Engineer: A phenylalanine, with a glycine beside it, stands in the middle of this helix-and-loop site on an M48 family metallopeptidase from Actinomycetota.

The target is: MPVDQRDRHVDNLVARVERQRSAEHIDLLDRAQTLSRRFDLPRPTSVQWSARQKLRWGSCTPSEGSIRISDRMASFPAWVIDYVLVHELAHLTEPNHSRRFHELVAAYPKAERAEGFLIAVSLGHAGDLADAPQQCVVDLQ

The starting minibinder is: MLEEMLDTLIDGIASKQAVIRELSKIDPSGKSPVIIKAKKTFKGLIILFNKIYKEVQRLKNEQQ

Structure prediction before any mutation:
């Protein structure tokens, strides 16, 4: 058996990560465009997983029409991922948490439930439990 | 079923967070018995959610 098991193990891990990111990237844009049509939200140009989103669950750049979703969400239920997508789609036209922004996000039926999930995961990992967030949980991390 | 328990806990967490948010507007100091109790319940729900969520994830991995 000529192959070093350490080298094969590392190569397998790298390949798995690369495939996961590619598949999730393709899936995210299709999901976001479907949500945009279904809930009459602004259309995105790109949606990508990001390893750099450590302080937020998602973010967008409205001038580019681009959305980034934290890769920590890869194991979350799809309806939670969809909530963050809806949240960021609304930010493409409403940069602040205005009344209009809240109206856009409220069109998603599971918004309150998804918010509860994100609160639980965010605060459970803090070590010392913080108080309930006073602003949007998508921005909290 | 464990998934139904998670759904119930999620609803409770969201509801309690909304209550605490409104109570904090009335009592910014956060020292009234009502808000202290609400925050304790909220933290308890979060702890229980995370224990059950880990168990659900473990069971899904066994079923693959």
């Amino acid at each position: 058996m000529p192959v070093d098991q350490r080298d094969r193990h590392v190569d397998n891990l790298v390949a798995r990560v690369e495939r996961q990111r590619s598949a999730e990237h393709i899936d995210l844009l299709d999901r976001a465009q479907t949500l945009s049509r279904r809930f009459d939200l602004p259309r995105p140009t790109s949606v990508q997983w990001s390893a750099r989103q450590k302080l937020r669950w998602g973010s967008c750049t409205p001038s580019e029409g681009s959305i980034r979703i934290s890769d920590r969400m890869a194991s979350f239920p799809a309806w939670v991922i969809d909530y963050v997508l809806v949240h960021e789609l609304a930010h493409l036209t409403e940069p602040n948490h205005s009344r209009r922004f809240h109206e856009l996000v409220a069109a998603y039926p599971k918004a309150e439930r998804a918010e509860g999930f994100l609160i639980a995961v965010s605060l459970g990992h803090a070590g010392d439990l913080a108080d309930a967030p006073q602003q949007c949980v998508v921005d909290l991390q | 079923m464990l998934e139904e328990m998670l759904d119930t806990l999620i609803d409770g967490i969201a509801s309690k967070q909304a209550v605490i948010r409104e109570l904090s507007k009335i009592d910014p100091s956060g020292k009234s018995p009502v808000i202290i109790k609400a925050k304790k319940t909220f933290k308890g729900l979060i702890i229980l959610f995370n224990k059950i969520y880990k168990e659900v994830q473990r069971l899904k991995n066994e079923q693959q």

How do they meet?

Analyst: The binder lays two helices against the site. It has 64 residues, and here every higher number belongs to the target, the rest to the binder. All structures and outcomes come from computational prediction, not measurement.

Engineer: What does Phe42 to Leu do in the binder's second helix?

Analyst: It is predicted to be neutral, so the starting design remains the baseline. Phe42 rests against Ile119, Leu123 and Ala132, whereas leucine finds no steady partner. Lys39 also loses its salt bridge to Asp131, and Lys43 and Ile47 leave Leu129. The contacts don't explain why these losses cost so little.

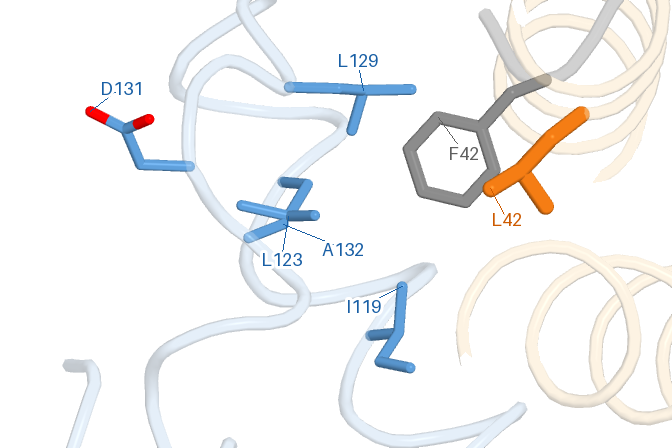
Phe42 to Leu, with the old side chain gray, the new one orange, and target residues including Ile119, Leu123 and Ala132 blue. Each close-up shows one of several predicted models, with close polar atoms joined by dashes; the discussion ignores those that don't recur across predictions.

Engineer: And Phe49 to Trp, on the same helix?

Analyst: That is computed to be favorable and becomes the baseline. Tryptophan keeps the contacts with Phe117 and Ala120 and adds Val121, although Ile47 leaves Leu129. The larger ring probably covers more of this nonpolar patch.

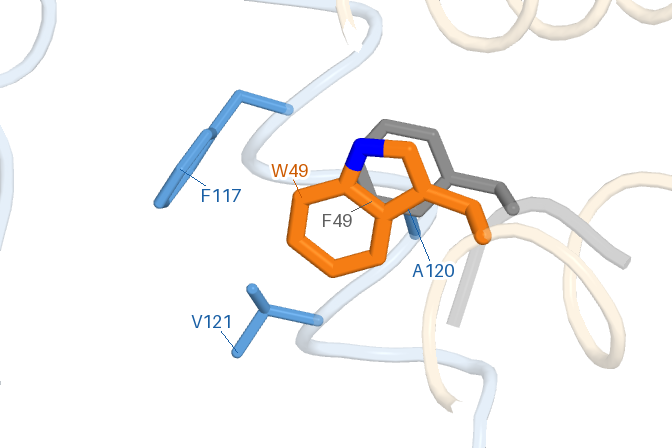
Phe49 to Trp, with target Phe117, Ala120 and Val121.

Engineer: What about Arg21 to Glu, in the first helix?

Analyst: It is predicted to be strongly deleterious, so arginine stays. Arg21 only grazes Glu115, Gln134 and Gln135, yet the variant cannot be placed reliably on the target. Repulsion between the new carboxylate and Glu115 is a plausible cause.

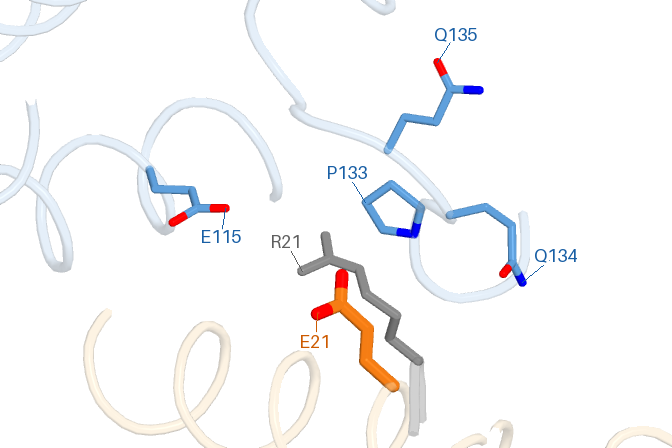
Arg21 to Glu, near target Glu115, Gln134 and Gln135.

Engineer: Suppose Gln17 to Leu and Lys39 to Tyr come together, one on each helix?

Analyst: The pair is predicted to be beneficial and is carried forward. Leu17 retains Ile119 and adds Pro133. Tyr39 trades the Asp131 salt bridge for packing against Ala130 and Pro133, with hydrogen bonds to the Ala130 backbone and Gln134. The binder shifts: Ile13 meets Gly116, Ile20 meets Pro133 and Ser24 hydrogen-bonds to Gln134, while Ile10 leaves Gly116 and Phe42 leaves Leu123. A closer fit to the loop may explain the gain, but neither substitution can be credited alone.

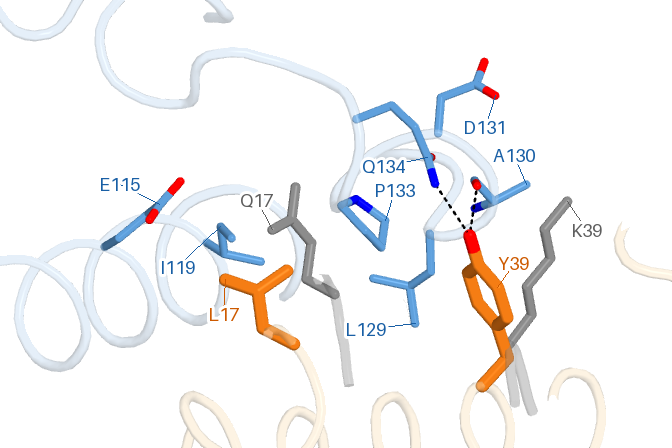
Gln17 to Leu and Lys39 to Tyr, with target Ile119, Ala130, Asp131, Pro133 and Gln134.

Engineer: How does Ile10 to Ala fare in the first helix?

Analyst: It is computed to be favorable and joins the baseline. Isoleucine touches Arg113 and Phe117, while alanine touches Arg113 and Gly116. Asp7 and Asp11 now pack against Arg113, and Ile13 against Ile119, though Ser24 and Tyr39 lose their hydrogen bonds to Gln134. A smaller side chain may let the helix settle closer.

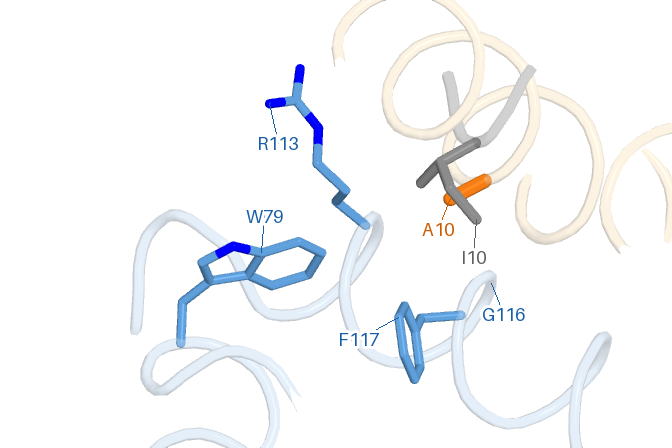
Ile10 to Ala, with target Arg113, Gly116 and Phe117.

Engineer: And Tyr53 to Ile, in the second helix?

Analyst: This variant is computed to be highly unfavorable and is dropped. Tyr53 lies against Phe117, and with isoleucine no dependable complex emerges. A shorter, branched side chain probably cannot replace that aromatic contact.

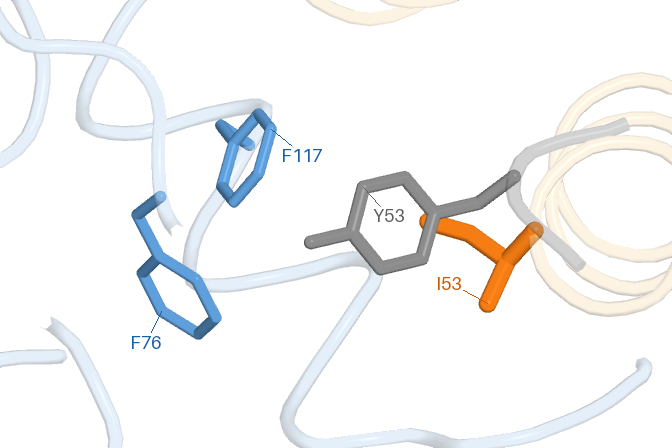
Tyr53 to Ile, with target Phe76 and Phe117.

Engineer: What about Ile46 to Leu with Asn50 to His, also on that helix?

Analyst: Together they are predicted to be severely deleterious, and neither is kept. Ile46 sits against Ala120 and Leu123, and Asn50 hydrogen-bonds to the Ala120 backbone. The variant's placement is uncertain, and either substitution could be responsible.

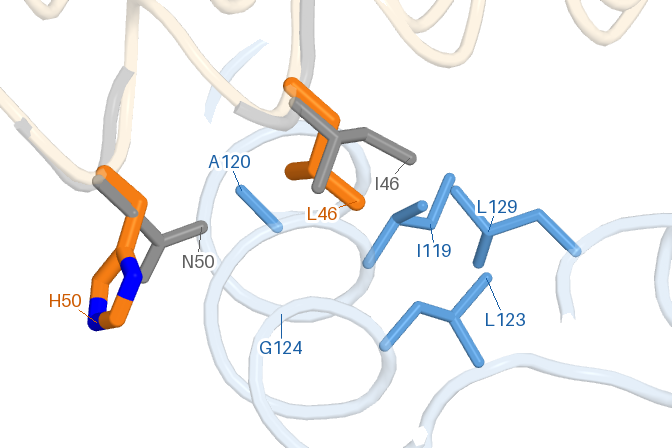
Ile46 to Leu and Asn50 to His, overlaid on the earlier pose by target Ala120 and Leu123.

Engineer: Back on the first helix, Ala14 to Asp?

Analyst: It is computed to be very unfavorable, so alanine stays. Ala14 nestles against Glu112, while the aspartate variant has no trustworthy pose. Like charges may repel, or the extra bulk may not fit.

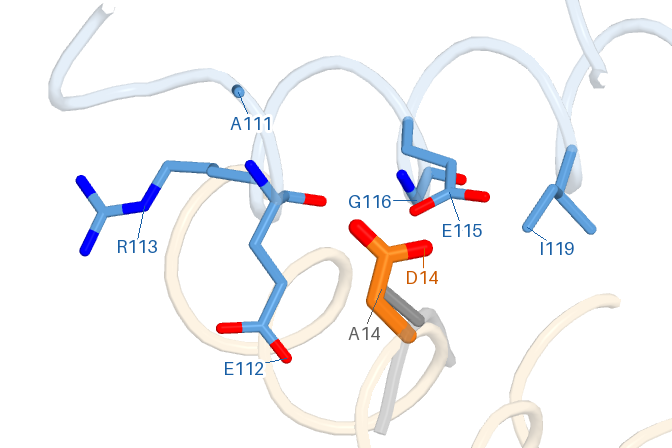
Ala14 to Asp, overlaid on the earlier pose by target Glu112 and Glu115.

Engineer: What happens with Asp7 to Asn plus Lys43 to Gln?

Analyst: The combination is predicted to be strongly deleterious and is set aside. Asn7 still touches Arg113 but loses the salt bridge, while Gln43 keeps lysine's contact with Leu129. The lost charge pair is the likelier cause, though this variant doesn't isolate it.

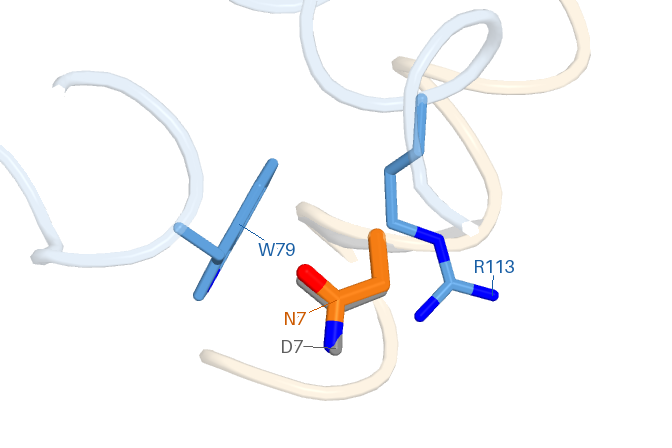
Asp7 to Asn, with target Trp79 and Arg113.

Engineer: And Asp11 to Asn alone, a turn along from Asp7?

Analyst: That is computed to be sharply unfavorable, and the baseline holds. Asp11 packs against Arg113 and forms a salt bridge with it; the variant cannot be positioned with confidence. Asparagine is nearly the same size, which suggests the charge matters.

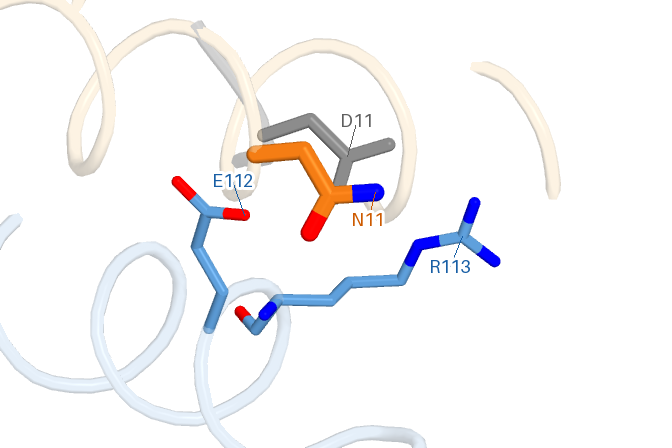
Asp11 to Asn, overlaid on the earlier pose by target Glu112 and Arg113.

Engineer: How about Ser15 to Ile, on the same helix?

Analyst: It is predicted to be highly deleterious, so serine remains. Ser15 merely brushes Glu112. Isoleucine makes no lasting contact and the binder shifts, but the contacts don't account for so large an effect.

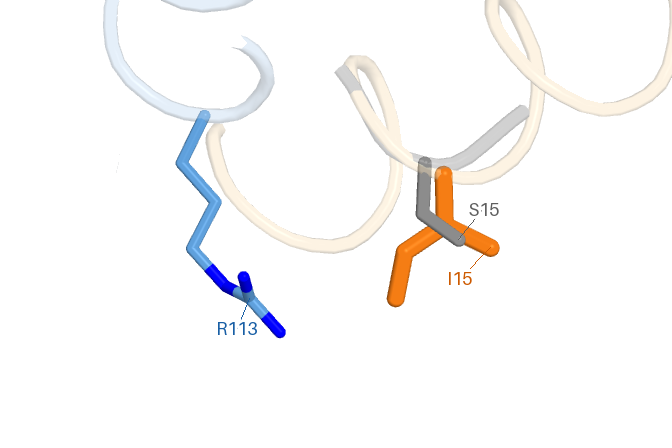
Ser15 to Ile, with the old binder overlaid on the new pose and target Arg113 drawn.

Engineer: What does Ala10 to Tyr do?

Analyst: Tyrosine is computed to be strongly unfavorable and is not kept. Where alanine touches Arg113 and Gly116, the ring meets Gly116, Phe117 and Ala120. The binder moves, separating Lys43 from Leu129 and Ile46 from Leu123, and breaking Asn50's bond to the Ala120 backbone. Bulk here seems to pry the second helix away.

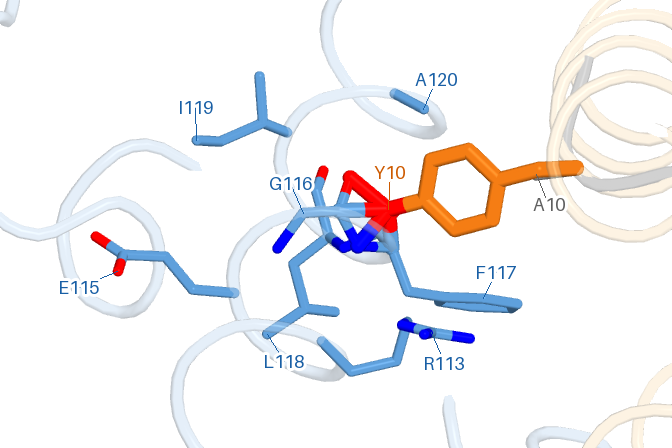
Ala10 to Tyr, with the old binder overlaid on the new pose by target Gly116, Phe117 and Ala120.

Engineer: And Ile46 to His?

Analyst: This is predicted to be severely deleterious, so isoleucine stays. Its packing against Ala120 and Leu123 gives way to an uncertain pose. A polar ring probably suits that greasy surface poorly.

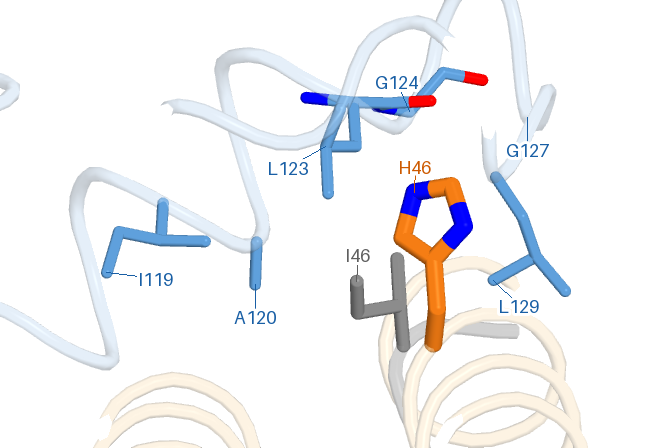
Ile46 to His, with target Ala120 and Leu123.

Engineer: What about Ala14 to Ile?

Analyst: It is computed to be highly unfavorable and is discarded. Alanine fits against Glu112, but isoleucine yields no reliable arrangement. Since it is uncharged, crowding looks a better explanation at this position than repulsion alone.

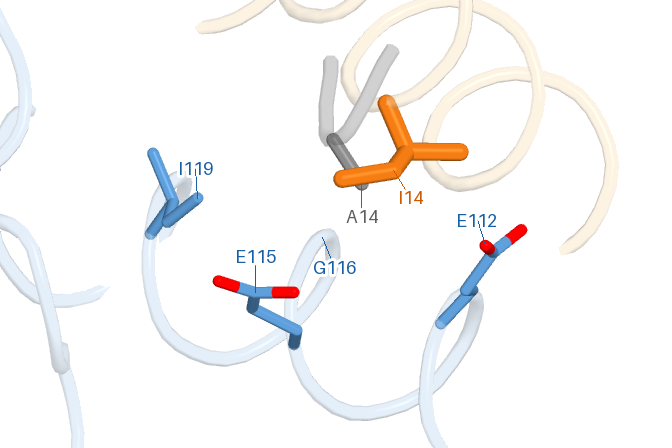
Ala14 to Ile, with target Glu112, Glu115 and Gly116.

Engineer: Suppose Asp11 to Tyr is paired with Asn50 to Leu?

Analyst: The pair is predicted to be very deleterious, leaving the baseline unchanged. It removes the groups that bond to Arg113 and the Ala120 backbone, and no convincing complex results. Both losses could contribute.

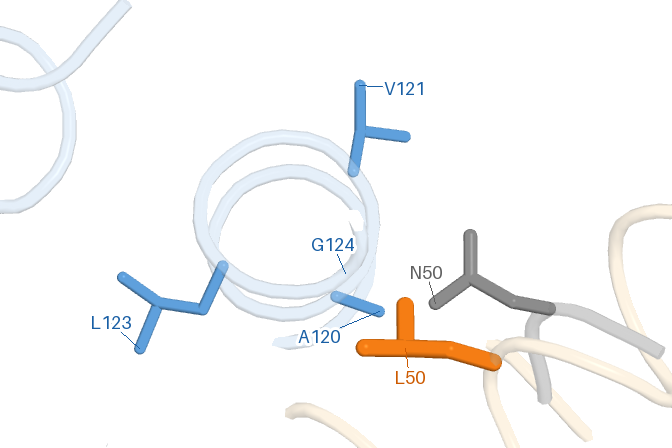
Asn50 to Leu, overlaid on the earlier pose by target Ala120 and Val121.

Engineer: How does Ala14 to Glu fare?

Analyst: Glutamate is computed to be strongly unfavorable and is dropped. It puts a long acid where a methyl group meets Glu112, and the pose becomes doubtful. Size may again be the problem, perhaps compounded by charge.

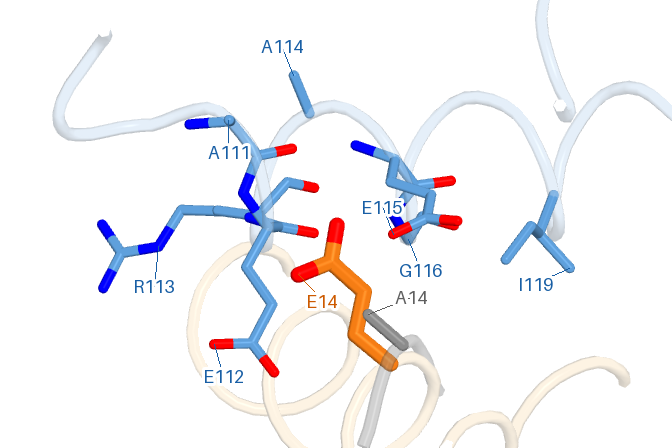
Ala14 to Glu, overlaid on the earlier pose by target Glu112 and Glu115.

Engineer: And Lys43 to Val, in the second helix?

Analyst: That variant is predicted to be sharply deleterious, so lysine remains. Lys43 leans on Leu129, whereas the valine variant has no dependable placement. Valine may be too short to reach, and it also tends to destabilize helices.

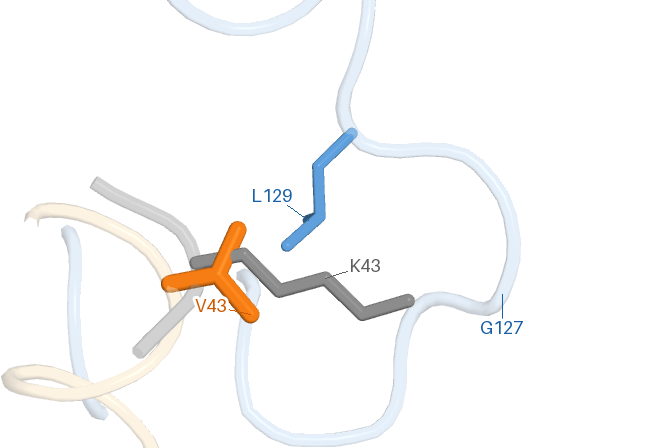
Lys43 to Val, with target Gly127 and Leu129.

Engineer: What about Ile46 to Tyr?

Analyst: It is computed to be very unfavorable and is not adopted. No reliable pose replaces isoleucine's fit against Ala120 and Leu123. Alongside histidine and the paired leucine substitution, this suggests that shape matters as well as hydrophobicity.

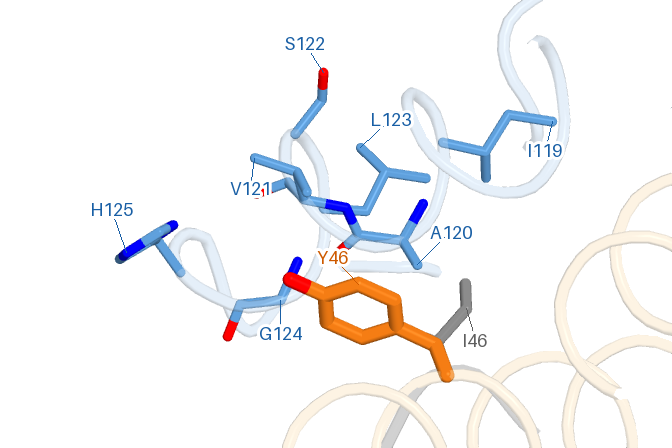
Ile46 to Tyr, overlaid on the earlier pose by target Ala120 and Leu123.

Engineer: And Ala14 to Val?

Analyst: Valine is predicted to be strongly deleterious, so alanine is retained. Even this modest enlargement beside Glu112 leaves the pose uncertain. Every replacement tried here is bigger than alanine, which points to limited room.

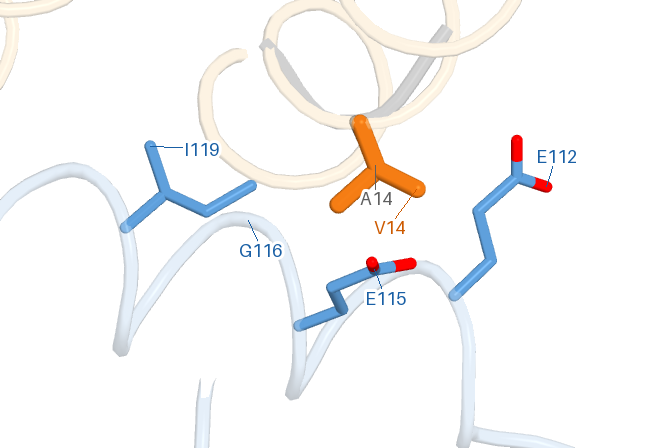
Ala14 to Val, overlaid on the earlier pose by target Glu112 and Gly116.

Engineer: Which design comes out best overall?

Analyst: The one carrying Ile10 to Ala, Gln17 to Leu, Lys39 to Tyr and Phe49 to Trp. It is computed to be far more favorable than the start, with a confidently predicted interface.

Its sequence is: MLEEMLDTLADGIASKLAVIRELSKIDPSGKSPVIIKAYKTFKGLIILWNKIYKEVQRLKNEQQ

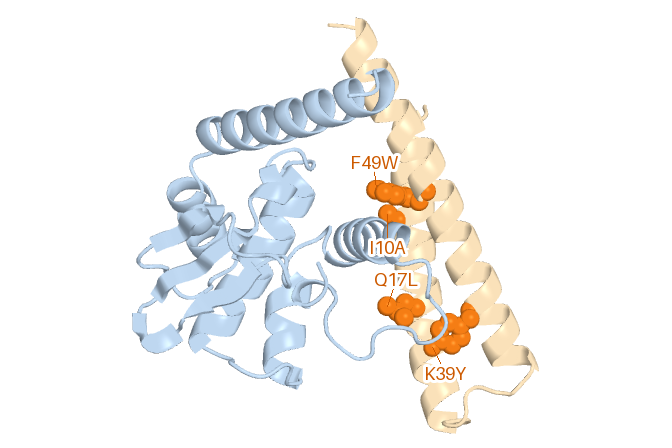
The whole final complex, with the target pale blue, the binder pale orange and the side chains that differ from the start as orange spheres.

Engineer: So what does this target want from a binder?

Analyst: On the first helix, the predictions favor acids at positions 7 and 11 to pair with Arg113, and alanines at 10 and 14, where space appears tight. Ile13 and Leu17 cover Ile119, while Arg21, in the final model, forms a salt bridge with Glu115 and hydrogen-bonds to the backbone of Pro133 and Gln135.

On the second helix, they favor aromatic Trp49 and Tyr53 around Phe117, Ile46 against Ala120 and Leu123, Asn50's amide at the Ala120 backbone, and Lys43's long chain on Leu129. Tyr39, favored together with Leu17, ends up against Ala132, and position 42 tolerates leucine. They argue against bulk at 10 or 14, isoleucine at 15 or 53, neutralizing Asp11, an acid at 21, valine at 43 and rings at 46.